The target is a DUF3126 family protein from Alphaproteobacteria, or possibly one domain of it. The site is a face of strands bordered by loops and a short helical stretch, and the binder is a nanobody, numbered sequentially along its chain.

Target sequence: MNANETDKLQAYLQSKFSNTNIRLIRRPKADDSVEVMLANEFIGLVYKDDDEGEISYQFQMAIIEEDLG

Starting nanobody: QVQLQESGGGLVQAGGSLRLSCAASGNIYGILSMGWYRQAPGKERELVASITSGGIIKYADSVKGRFTISRDNAKNTVYLQMNSLKPEDTAVYYCAALVLVPPGPGRPGYRVYDYWGQGTQVTVSS

Predicted complex (target, then binder):
Amino acid sequence: MNANETDKLQAYLQSKFSNTNIRLIRRPKADDSVEVMLANEFIGLVYKDDDEGEISYQFQMAIIEEDLG
Amino acid sequence: QVQLQESGGGLVQAGGSLRLSCAASGNIYGILSMGWYRQAPGKERELVASITSGGIIKYADSVKGRFTISRDNAKNTVYLQMNSLKPEDTAVYYCAALVLVPPGPGRPGYRVYDYWGQGTQVTVSS
Repeated sequence: MNANETDKLQAYLQSKFSNTNIRLIRRPKADDSVEVMLANEFIGLVYKDDDEGEISYQFQMAIIEEDLG
Repeated sequence: QVQLQESGGGLVQAGGSLRLSCAASGNIYGILSMGWYRQAPGKERELVASITSGGIIKYADSVKGRFTISRDNAKNTVYLQMNSLKPEDTAVYYCAALVLVPPGPGRPGYRVYDYWGQGTQVTVSS
């Protein structure tokens, strides 16, 4: 994902969830995904799916048992 | 692929201190938690300390008050400060990470994988 595409996704998620603390971080060697941060917490990935000529973005949050208390 | 590199192990006298470091490298993204496990000869591997991306920290009862886990989020590095060391703390200490991995070739969905370091020896002499 390029920087412009990432900025658009960030603005979309911030608007959708009404939360400006949502940030998308591009990492070296992360080809088609970006990290989703809530403030300083990693909460998930957005993966760019370019399959069969259709582009979509899949947000996956993983919740681990340790975080549930 | 995430690679974990431990450092800081060694030989120390009882009552002494050591600081372990674990740096993640390679394809570093999607880290859900990092932590330390240890295994002494003839014993099962046990959790020593862990920290999640949300800052939830857990300690083994045997190390509470003596060991402190911390994390440098910018460097994807965790530290284990080990104070008031006892001979019973002698073990190989392993760094471990839980990582969320996006879809890729031959893998149509997201997966959570465990990654382990090679381990570092800590020996506490009486």

All structures and binding outcomes here are computational predictions, and none has been measured. Each trial makes replacements in the parent, the best design so far. Residues belong to the nanobody unless labelled as the target's.

## Trial 1: G30S

G30, in CDR1, hydrogen-bonds through its backbone to target E35. With serine there, the design scores below the parent. S30 rests against target F42 and L45, but the E35 bond disappears, as does the bond from S53 to the backbone of target F42. The added packing probably cannot repay those losses.

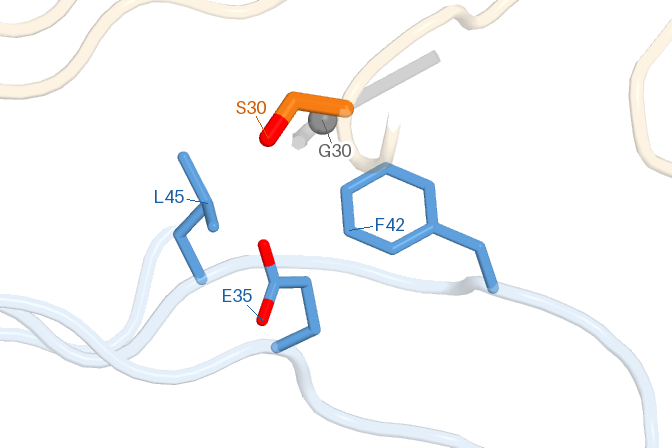
G30S near target E35, F42 and L45, with old side chains gray, new ones orange and target residues blue. Dashes in these pictures mark polar contacts in a single prediction; the description keeps to bonds found in a majority of the models.

## Trial 2: G26R/G30V/L32K/L100A

G26 has no steady contact, and G30 bonds to target E35. L32 lies against target F42, A62 and I64, and L100 against target L45, Q60 and A62. The variant scores far below the parent and has no reliable pose. Charging one leucine and shortening the other plausibly spoils the hydrophobic contact, though neither change is isolated.

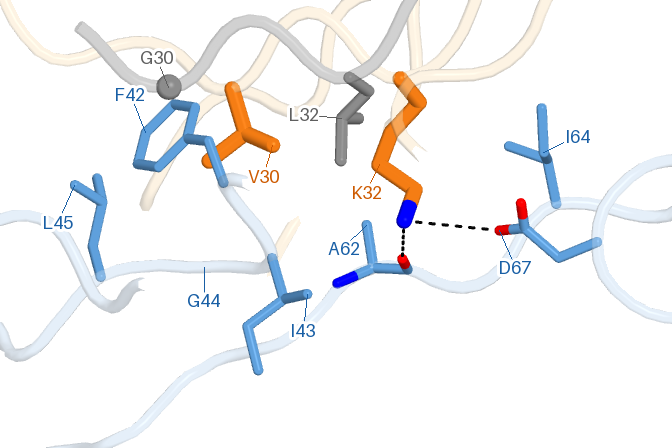
L32K and G30V near target F42, L45, A62 and I64.

## Trial 3: P102G/G109R

In CDR3, P102 sits on target S33, L45 and Y47, while G109 has no lasting partner. This pair scores below the parent. Neither new residue holds a contact, and G30 loses target E35. Removing the proline ring may cost packing, but the arginine could also be responsible.

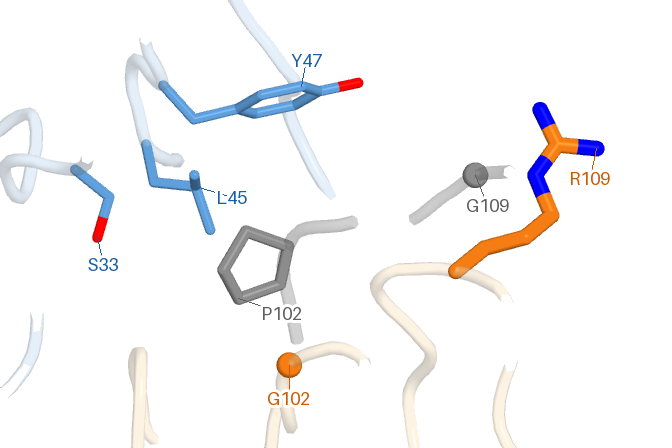
P102G and G109R with target S33, L45 and Y47.

## Trial 4: G30S/G109R/V112I

G30 bonds to target E35, G109 has no stable contact, and V112 grazes target A62. The result scores below the parent. Yet S30 keeps the backbone bond and adds target F42 and L45, and I112 settles onto target A62. R109 finds no partner and Y29 leaves target L45, but the contacts do not clearly explain the drop.

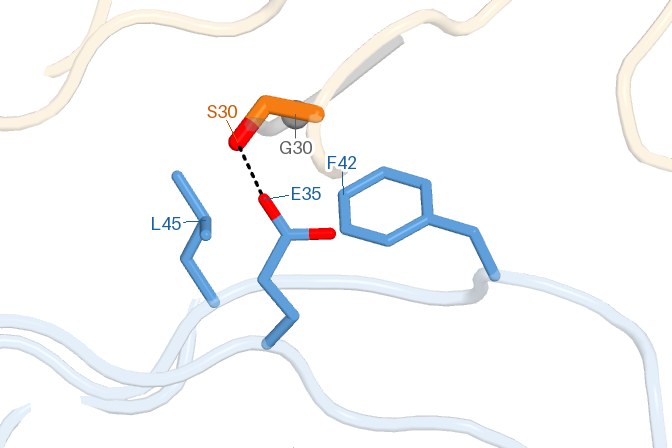
G30S with target E35, F42 and L45.

## Trial 5: K58N/P102G/Y110A

K58, in CDR2, has no regular partner, and P102 covers target S33, L45 and Y47. Y110 contacts target L45 and Q60 and bonds to the backbone of target Y47 and Q58. Together the replacements score above the parent and are carried forward.

A110 lies against target Q60 and bonds to it through its own backbone, while N58 and G102 make only light contact. L100 trades target Q60 for F42 and G44. Less bulk may let CDR3 settle onto the strands, though no single replacement can take the credit.

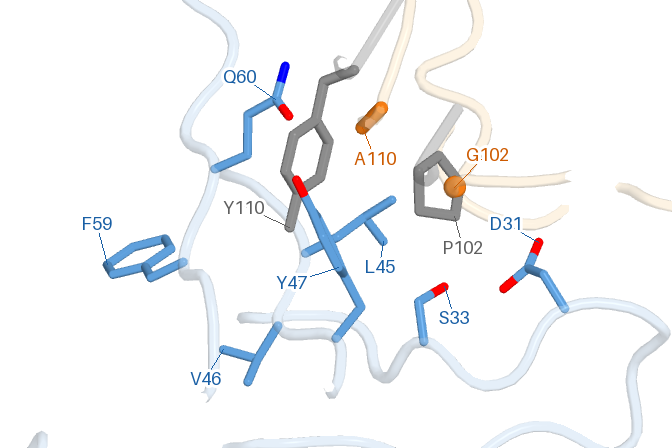
Y110A and P102G near target D31, L45, Y47 and Q60.

## Trial 6: Y29L/G30I/I56M/P103K

Y29 contacts target R27, K29 and E35 and bonds to the backbone of target P28. G30 bonds to target E35, I56 skims target E66 and D67, and P103 rests on target Y47. This set scores far below the parent, with no dependable pose. Losing both rings or crowding position 30 could be the cause.

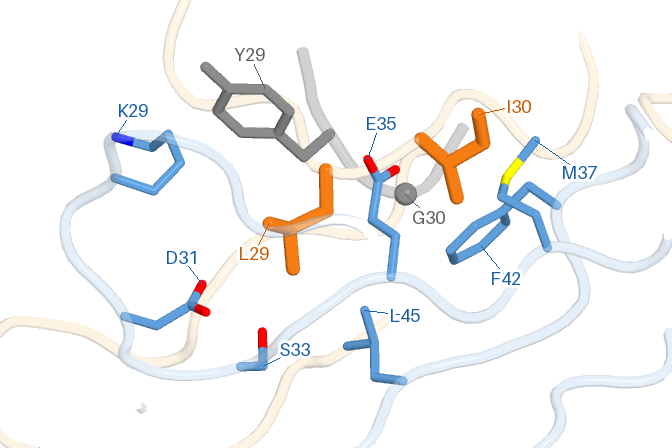
Y29L and G30I laid onto the parent's pose, near target K29, E35, F42 and L45.

## Trial 7: S53I/G102E

S53 hydrogen-bonds to the backbone of target F42, and G102 brushes target D31, S33 and L45. The design scores far below the parent. The pose shifts: I53 leans on target F42, E102 grazes target Y47, and G30 loses target E35. Isoleucine has no hydroxyl for the backbone bond, and glutamate may be unwelcome near acidic target D31.

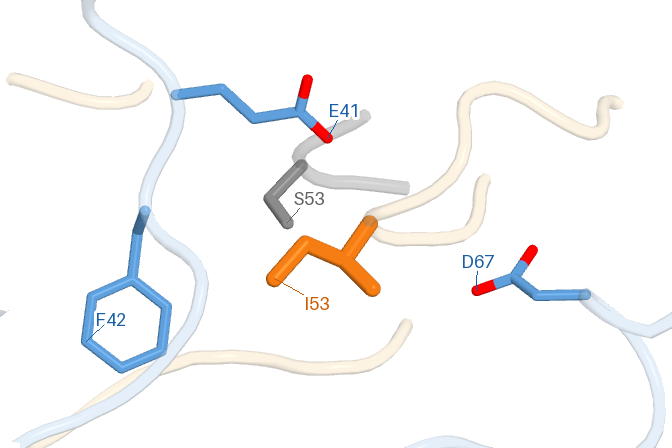
S53I with target E41, F42 and D67.

## Trial 8: G30D

G30 still holds its backbone bond to target E35. Aspartate scores below the parent. D30 touches target F42 but loses the bond, and L32 comes off that same ring. Repulsion between the aspartate and target E35 is a reasonable explanation.

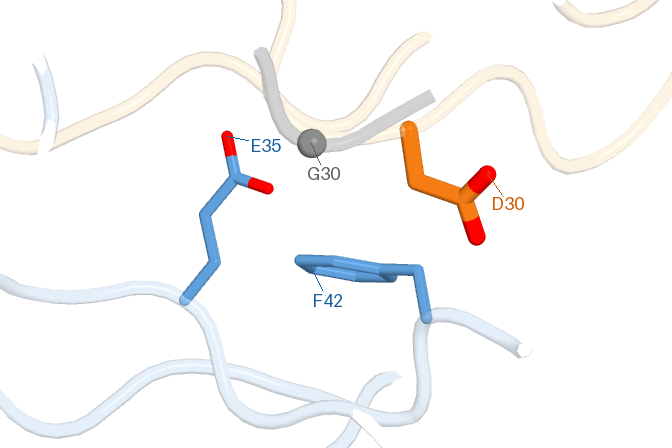
G30D beside target E35 and F42.

## Trial 9: G102H/A110T

G102 lightly touches target D31, S33 and L45, while A110 lies against target Q60 and bonds to it. The combination scores far below the parent, and its placement is uncertain. Both replacements add bulk, which this arrangement of CDR3 may have no room for.

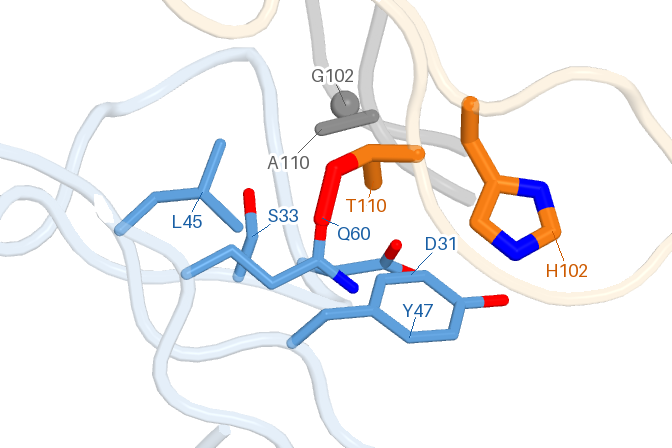
A110T and G102H near target D31, L45, Y47 and Q60.

## Trial 10: L98K

L98, at the start of CDR3, rests on target I64. Lysine scores above the parent and is kept. K98 retains that contact and also reaches target E66. Its long aliphatic stem can stand in for leucine, while its positive tip probably suits the acidic helix, although no salt bridge appears in this model.

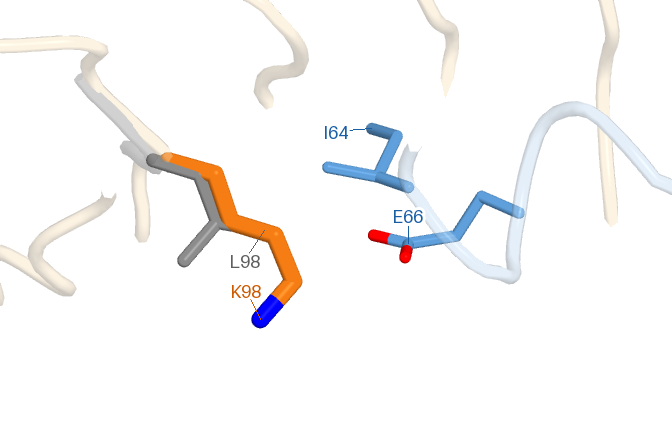
L98K with target I64 and E66.

## Trial 11: G30S

In the new parent, G30 again bonds to target E35. Serine here scores far below the parent. S30 meets target F42, but both it and Y29 lose target E35, and L32 loses F42. As in trial 1, giving up the backbone bond likely contributes.

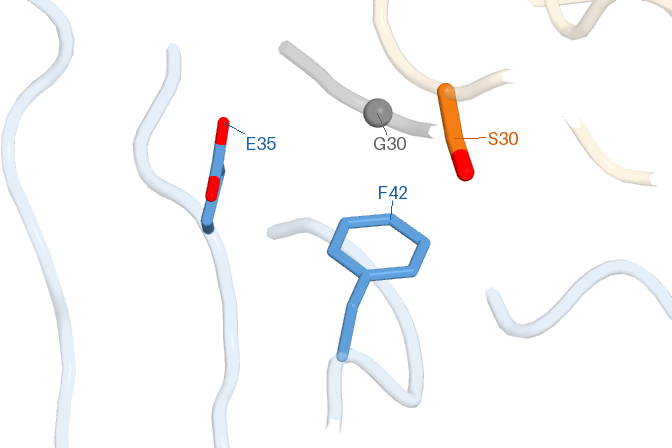
G30S next to target E35 and F42.

## Trial 12: G30S/V99Q/G109Y/V112I

G30 bonds to target E35, and V99 has no steady partner. G109 just reaches target Y47 and Q60, and V112 skims target A62. This variant scores above the parent and takes its place.

S30 keeps the backbone bond, adds a side-chain bond to target E35 and touches target F42. Q99 has no lasting contact, and Y109 and I112 touch only lightly. K98 now forms a salt bridge with target E66, and the G102 backbone bonds to target D31. These polar links may explain the gain. Since G30S alone scores lower, its effect seems to depend on the accompanying replacements.

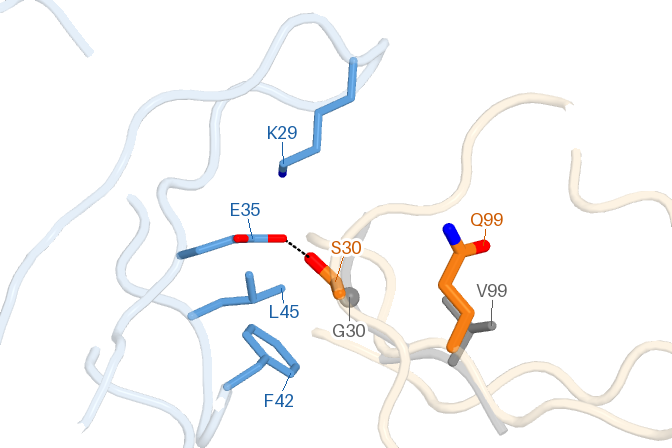
G30S and V99Q with target K29, E35, F42 and L45.

## Trial 13: Y29E/T52F/G54S/L100F

Y29 lies on target R27 and P28. T52 contacts target E66 and D67, bonding to the latter, and G54 brushes target E41. L100 nestles among target F42, G44, L45 and A62. The set scores far below the parent and yields no trustworthy pose. Phenylalanine cannot make the threonine's hydrogen bond and may be too large at 100, but the causes cannot be separated.

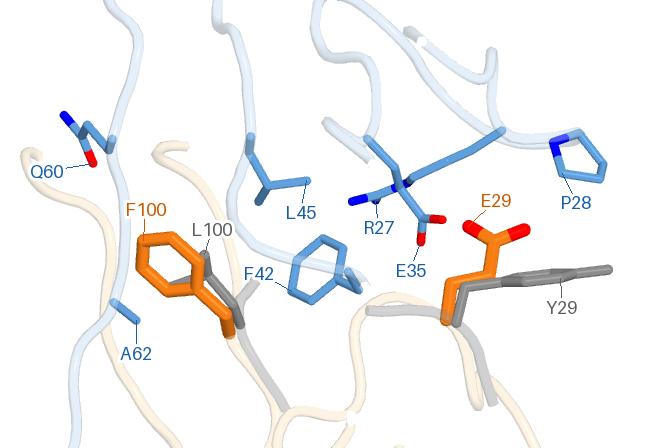
L100F and Y29E near target R27, P28, F42, L45 and A62.

## Trial 14: A110S

A110 has a backbone bond to target Q60. Serine scores below the parent, even though it keeps that bond and adds a side-chain bond to the same residue. The methyl's packing is lost, and the new bond may not repay the cost of taking a hydroxyl out of water.

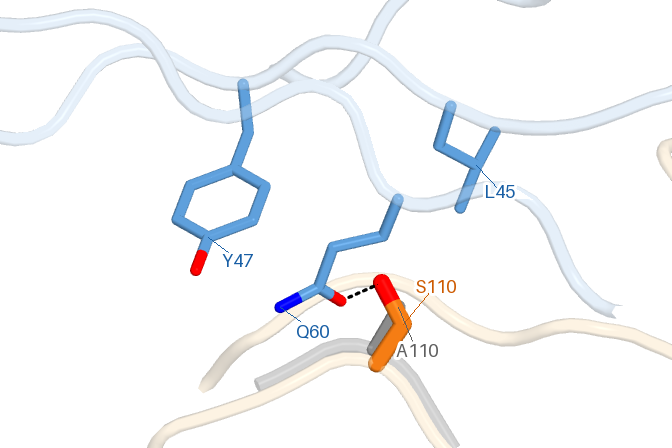
A110S near target L45, Y47 and Q60.

## Trial 15: I28T/R111V

Neither I28 in CDR1 nor R111 in CDR3 has a steady target contact. The pair scores above the parent and is retained. The new residues make no lasting contact either, though K98 packs against target E66 again. An indirect effect on loop shape is possible, but the contacts leave the gain largely unexplained.

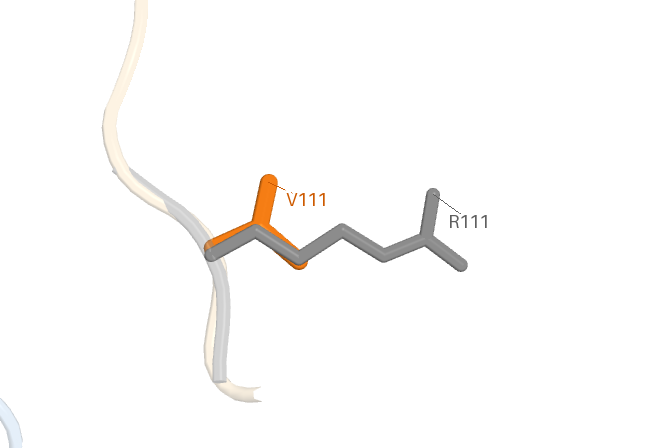
R111V, with no target residue close enough to be drawn.

## Trial 16: S30I/I31W/G54E/V101N

S30 bonds to target E35 and touches target F42. I31, G54 and V101 graze target F42, E41 and L45, respectively. The design scores far below the parent, without a credible pose. Possible causes include the lost hydroxyl at 30, crowding in CDR1 and a new negative charge beside target E41.

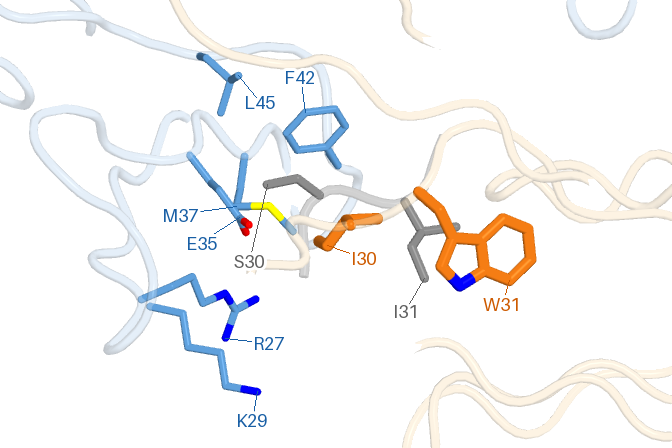
S30I and I31W near target R27, E35, F42 and L45.

## What the predictions favor

The best design comes from trial 15 and carries I28T/G30S/K58N/L98K/V99Q/P102G/G109Y/Y110A/R111V/V112I. It scores far above the starting nanobody, with a confidently predicted interface.

Final sequence: QVQLQESGGGLVQAGGSLRLSCAASGNTYSILSMGWYRQAPGKERELVASITSGGIINYADSVKGRFTISRDNAKNTVYLQMNSLKPEDTAVYYCAAKQLVGPGPGRPYAVIYDYWGQGTQVTVSS

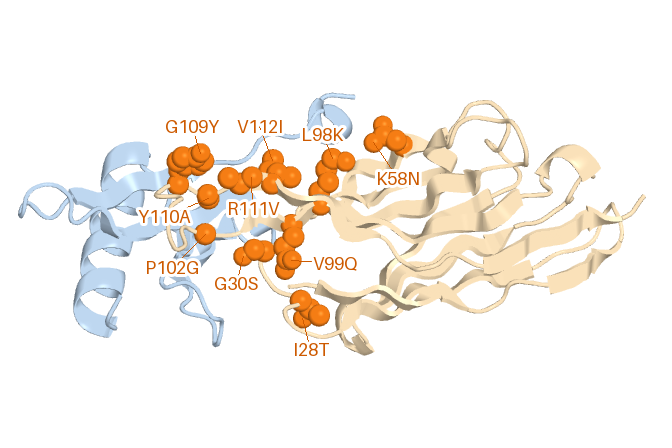
The final complex, with the target pale blue, the binder pale orange and side chains that differ from the start as orange spheres.

The predictions favor aliphatic side chains, L32 and L100, over the target's hydrophobic patch of F42, L45, A62 and I64. At the edges, Y29 covers target R27 and P28, and P103 covers target Y47. These four residues are only replaced in groups, so their individual importance is inferred.

The target's acidic helix suits lysine at 98, the only replacement that scores higher on its own, with polar S33, T52 and N58 bonding to target E66 and D67. Small residues are favored where bonds involve a backbone: glycine or, in the right context, serine at 30 for target E35, serine at 53 for target F42, glycine at 102 for target D31 and alanine at 110 for target Q60.

The models argue against acidic side chains beside the target's own acids, added bulk at those small positions, and assuming that an extra hydrogen bond always improves predicted binding.